Interviewer: The site on this Ribonuclease P protein component from Rhodocyclales mixes greasy side chains with arginines and lysines. How does a 76-residue minibinder cover the former while accommodating all that positive charge?

The target is: MRRAGCAWESEARSGGGAPCRIQVASDQRFRRSCRLTRPADFTGVFALRRRLASAHFQLNYRPNCCRSARLGVVVPRKLAALAVHRNLLKRICRECFRSHRAGLPECDIVFRLSSRFGRPQRVEVRAEVERLLVRLCEIPAAGSR

The starting binder is: GPEYEEMSEEELQALLREMERQLREFLRENPGISPDDREFLEGLFRHMAEEIRQSRDPALGEFLAEVFYDVLDDAQ

Designer: Every structure here is computed, and each change in binding is a model's estimate for the interface, never a measurement. Each candidate mutates the template, the best binder so far, and is compared with it.

Interviewer: Take F63N. This helix 3 phenylalanine lies against target F42, F46, V110 and R112.

Designer: The score is essentially unchanged, so the template stays. The model cannot place this candidate reliably, leaving the tie unexplained.

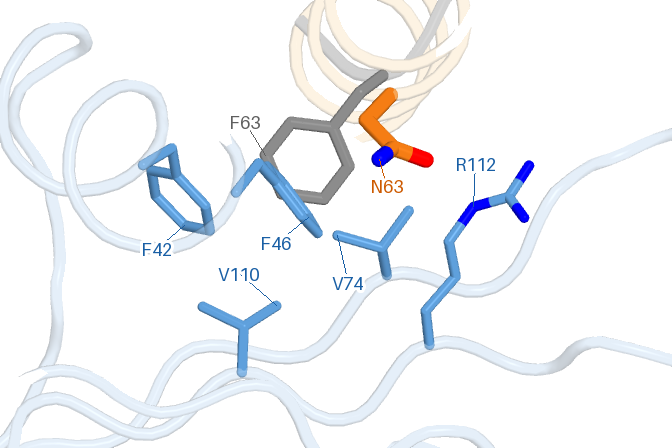
F63N beside target F42, F46, V110 and R112, with the old side chain gray, the new orange and the target blue. Each close-up shows one of several predicted models, with close polar atoms joined by dashes; the description keeps to bonds found in a majority of the models.

Interviewer: L60V shortens a helix 3 leucine touching target T43 and F46.

Designer: It scores level with the template and is not adopted. Valine remains nonpolar, but the docking is too uncertain to interpret.

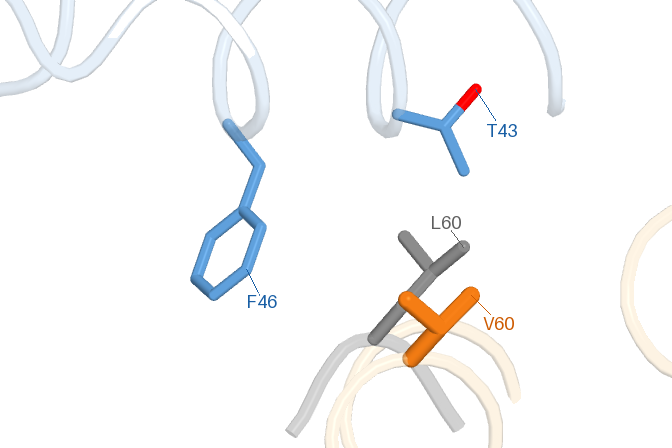
L60V with target T43 and F46.

Interviewer: What about M48L, F63V, L64W and Y69W? M48 meets target P39, F63 has its four partners, L64 grazes target P39, F42 and T43, and Y69 grazes target R77.

Designer: Predicted affinity is lower. No dependable arrangement emerges, and none of the four can be singled out.

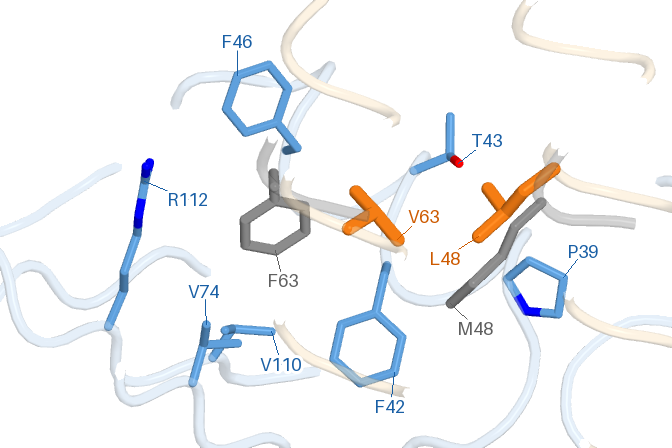
F63V and M48L overlaid on the earlier pose, near target P39, F42 and F46.

Interviewer: D73S removes a helix 3 salt bridge to target R86.

Designer: The score holds, and the template stays. Serine finds no lasting partner, so that bridge seems dispensable at this stage.

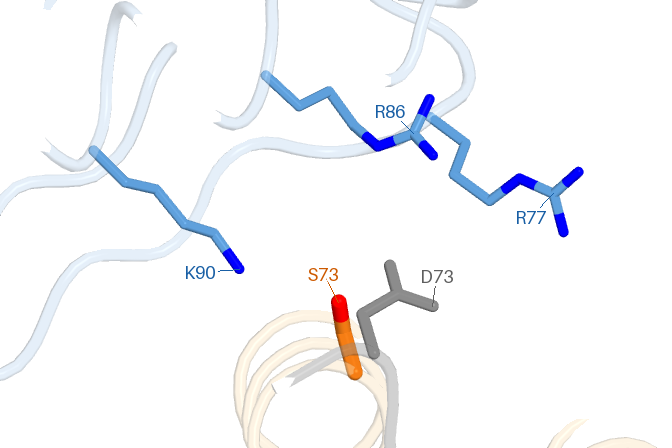
D73S with target R77, R86 and K90.

Interviewer: And E66M, where the glutamate rests against target P76?

Designer: Another tie, with no change of template. Methionine also reaches P76, suggesting that this contact needs no charge.

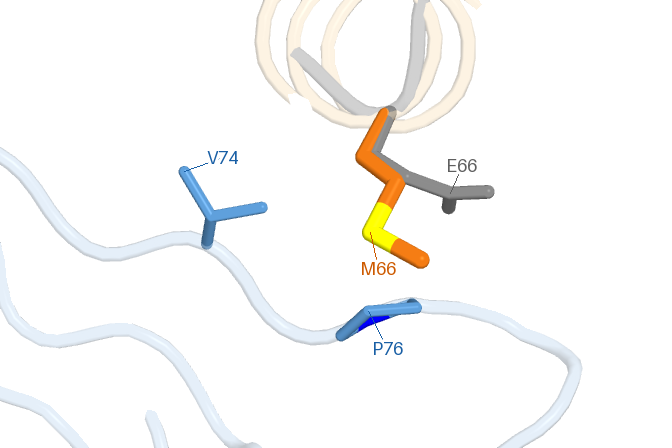
E66M near target V74 and P76, with the old binder overlaid on the new pose.

Interviewer: D70T replaces a helix 3 aspartate that hydrogen-bonds to the target's V75 backbone and forms a salt bridge with target K90.

Designer: It scores above the template and replaces it. Threonine gives up K90, keeps the hydrogen bond and touches target V74, while binder E66 gains a bridge to target R112. A hydroxyl paired with a methyl probably suits this spot, where polar backbone adjoins a greasy side chain.

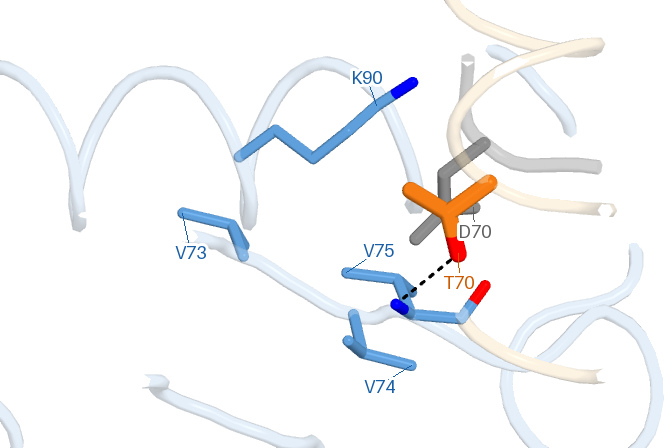
D70T with target V73, V74, V75 and K90.

Interviewer: H47Y enlarges a helix 2 residue lying against target P39.

Designer: This candidate is inferior by the score. Tyrosine reaches target P39 and A40, but the binder moves, and its M48, A59 and L60 lose target P39, F46 and T43, respectively. The extra contact apparently costs more than it brings.

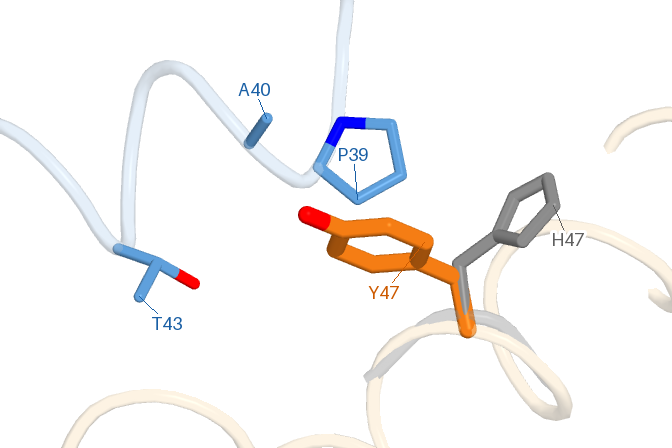
H47Y with target P39, A40 and T43.

Interviewer: L60P puts proline where leucine meets target T43 and F46.

Designer: Predicted affinity is far lower, with no trustworthy placement. Unlike valine, proline lacks a backbone NH and may distort helix 3.

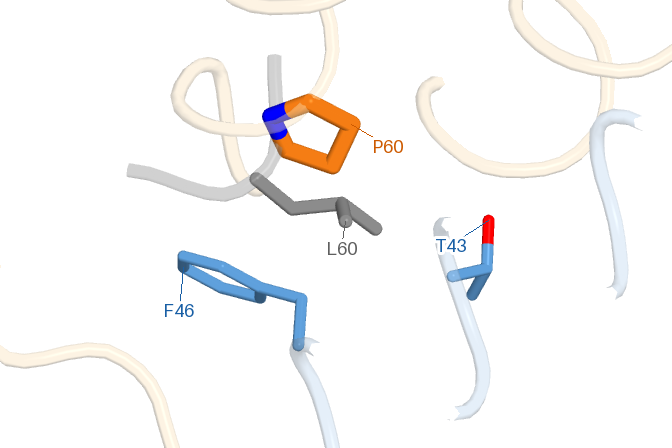
L60P overlaid on the earlier pose, with target T43 and F46.

Interviewer: Consider F40R with L64N. F40 only brushes target T37, and L64 brushes target F42 and T43.

Designer: The pair scores far below the template, and the docking is unresolved. Arginine may be unwelcome near a basic target, or the two nonpolar residues may have supported the binder's fold.

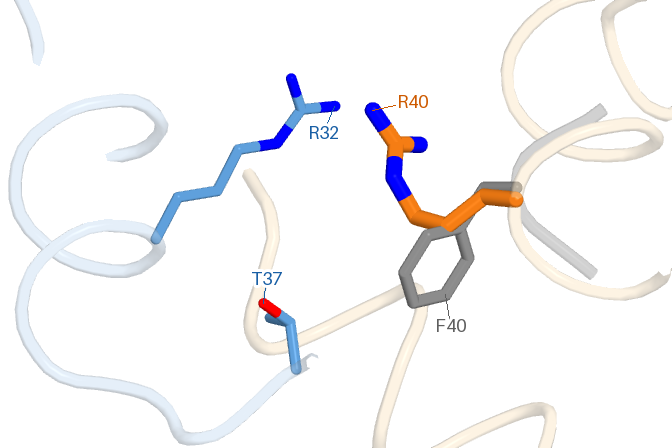
F40R overlaid on the earlier pose, with target R32 and T37.

Interviewer: F40Y comes with E66D. F40 brushes target T37, while E66 touches target P76 and pairs with target R112.

Designer: Predicted affinity is higher, making this the template. The binder resettles, with Y40 touching target A4 and hydrogen-bonding to the T37 backbone. D66 keeps both partners, and binder D73 nestles against target R86. The new hydroxyl is a plausible contributor, though neither mutation is isolated.

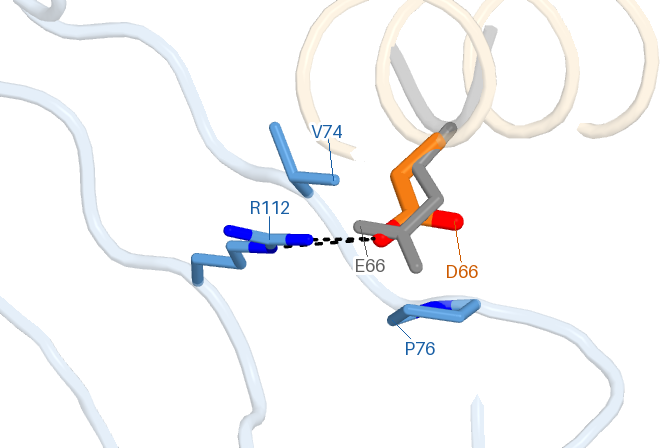
E66D with target V74, P76 and R112.

Interviewer: What of A59I and D66N? A59 touches target F46, and D66 holds target P76 and R112.

Designer: They score below the template. I59 retains F46 and N66 retains P76, but the R112 bridge disappears. The binder slides, bringing its Y69 to target R77 while loosening T70 from target V74 and D73 from target R86. Added bulk or lost charge could be responsible, though neutral methionine at 66 is tolerated earlier.

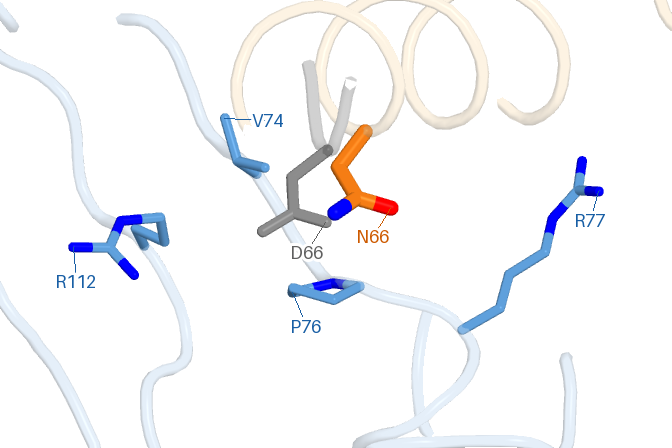
D66N with target V74, P76, R77 and R112.

Interviewer: Now Y4F, S34V, E51Q and D73M. Y4 skims target R49, S34 has no regular partner, E51 touches target T43, and D73 by now bridges target R77, R86 and K90.

Designer: By the score, this is inferior. The first three positions behave much as before, but M73 only skims R86. The binder reorients: its Y40 and V67 gain target T37 and V74, its L60 loses target T43, and its R21 approaches the like-charged target R77. The lost bridges may matter more than with D73S, but four mutations share the result.

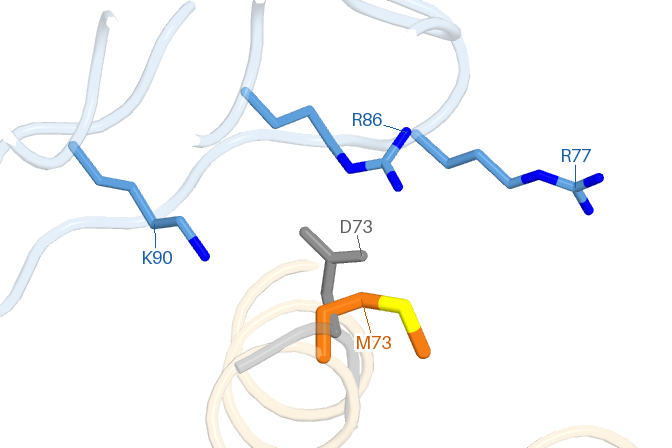
D73M with target R77, R86 and K90.

Interviewer: M48F changes the helix 2 methionine resting on target P39.

Designer: It is superior by the score and becomes the template. The ring reaches both P39 and target F42, probably covering that nonpolar patch more fully. As the binder adjusts, its V67 gains target V74, while L60 leaves target T43 and D73 fits less closely against target R86.

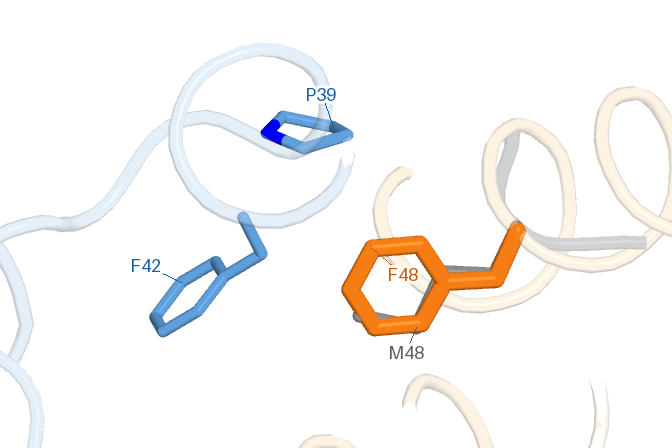
M48F with target P39 and F42.

Interviewer: Take R24E, H47Y, E50Q and D57E. R24 and E50 have no consistent partners, H47 touches target P39, and loop residue D57 pairs with target R49.

Designer: Predicted affinity is higher, and all four enter the template. Y47 spans target P39, A40 and T43, and the longer E57 keeps R49 while reaching target F46. Binder F48 and L64 also gain T43, though D74 sits less snugly against target K90. E24 and Q50 stay out of contact. Since H47Y alone scores lower earlier, its effect may depend on neighbours such as F48, or the other mutations may carry the gain.

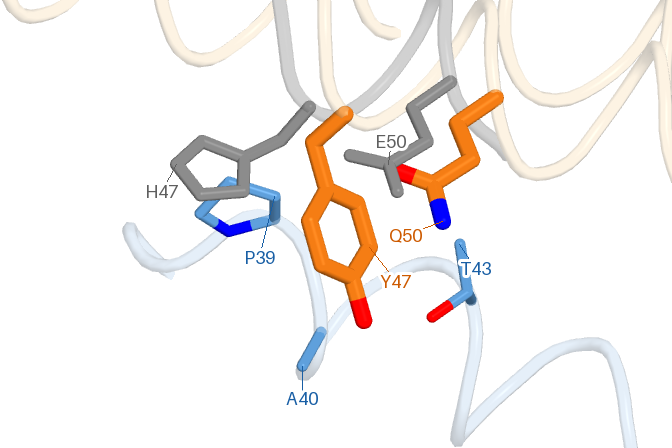
H47Y and E50Q with target P39, A40 and T43.

Interviewer: What about L60F, L64V, D73H and D74V? The leucines touch target F46 and T43, respectively. D73 bridges target R77, R86 and K90, and D74 bridges target K90 and R94.

Designer: This scores far below the template and cannot be docked with confidence. Removing two acids facing a basic cluster is a likely cost, but the leucine changes could also disturb the fit.

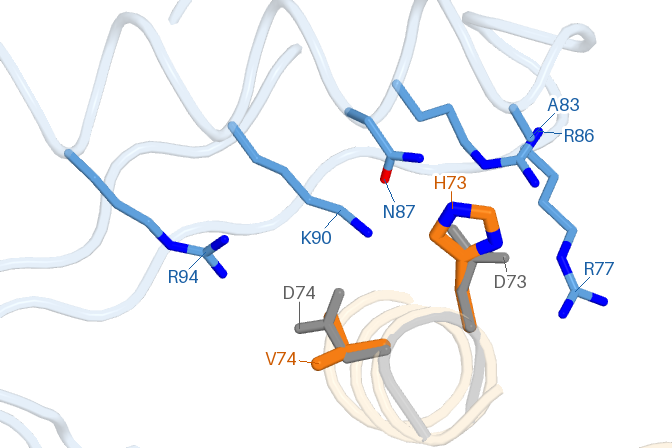
D73H and D74V overlaid on the earlier pose, near target R77, R86, K90 and R94.

Interviewer: Y40F is paired with E57L. Y40 touches target T37 and hydrogen-bonds to its backbone, while E57 meets target F46 and R49.

Designer: Predicted affinity drops sharply. Neither replacement keeps a stable contact, and binder Y47 loses target T43. Losing the hydroxyl and the carboxylate presumably releases two polar anchors, in unknown proportions.

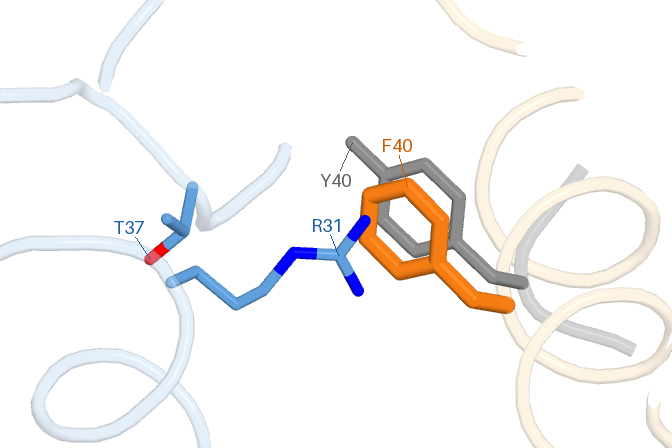
Y40F with target R31 and T37.

Interviewer: And L60H, where the leucine lies against target F46?

Designer: It is far inferior by the score. Histidine still touches F46, but binder Y47 loses target T43. A rigid, polar ring probably fits poorly where leucine serves and valine is tolerated earlier.

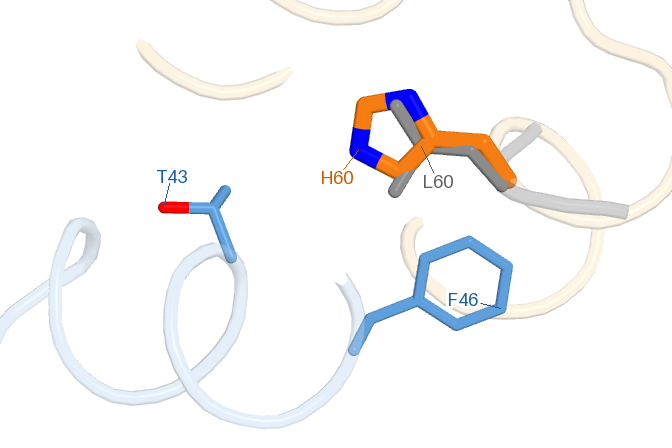
L60H with target T43 and F46.

Interviewer: Which design comes out best overall?

Designer: The template carrying R24E, F40Y, H47Y, M48F, E50Q, D57E, E66D and D70T. It scores far above the start, with a confidently predicted interface.

Its sequence is: GPEYEEMSEEELQALLREMERQLEEFLRENPGISPDDREYLEGLFRYFAQEIRQSREPALGEFLADVFYTVLDDAQ

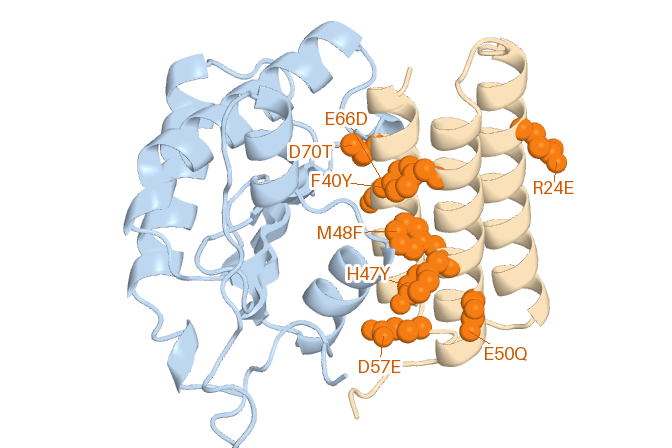
The final complex, with the target pale blue, the binder pale orange and side chains differing from the start as orange spheres.

Interviewer: So what does this target want from a binder?

Designer: The predictions favor a nonpolar centre with polar anchors around it. Binder L44, Y47, F48, L60, F63, L64 and V67 cover the patch formed by target P39, F42, T43 and F46, with phenylalanine preferred over methionine at 48. Threonine at 70 serves both target V74 and the V75 backbone. Those two choices have support from single mutations.

Around the edge, the favored design has tyrosine at 40 for the target's T37 backbone, and acids facing the target's positive charges: E57 for R49, E62 and D66 for K78, D66 for R112, and D73 and D74 for R77, R86, K90 and R94. That evidence comes largely from combined mutations, and position 70 shows that a salt bridge can be worth trading away. The predictions argue against proline or histidine at 60, against arginine at 40 combined with asparagine at 64, and against removing several polar anchors at once.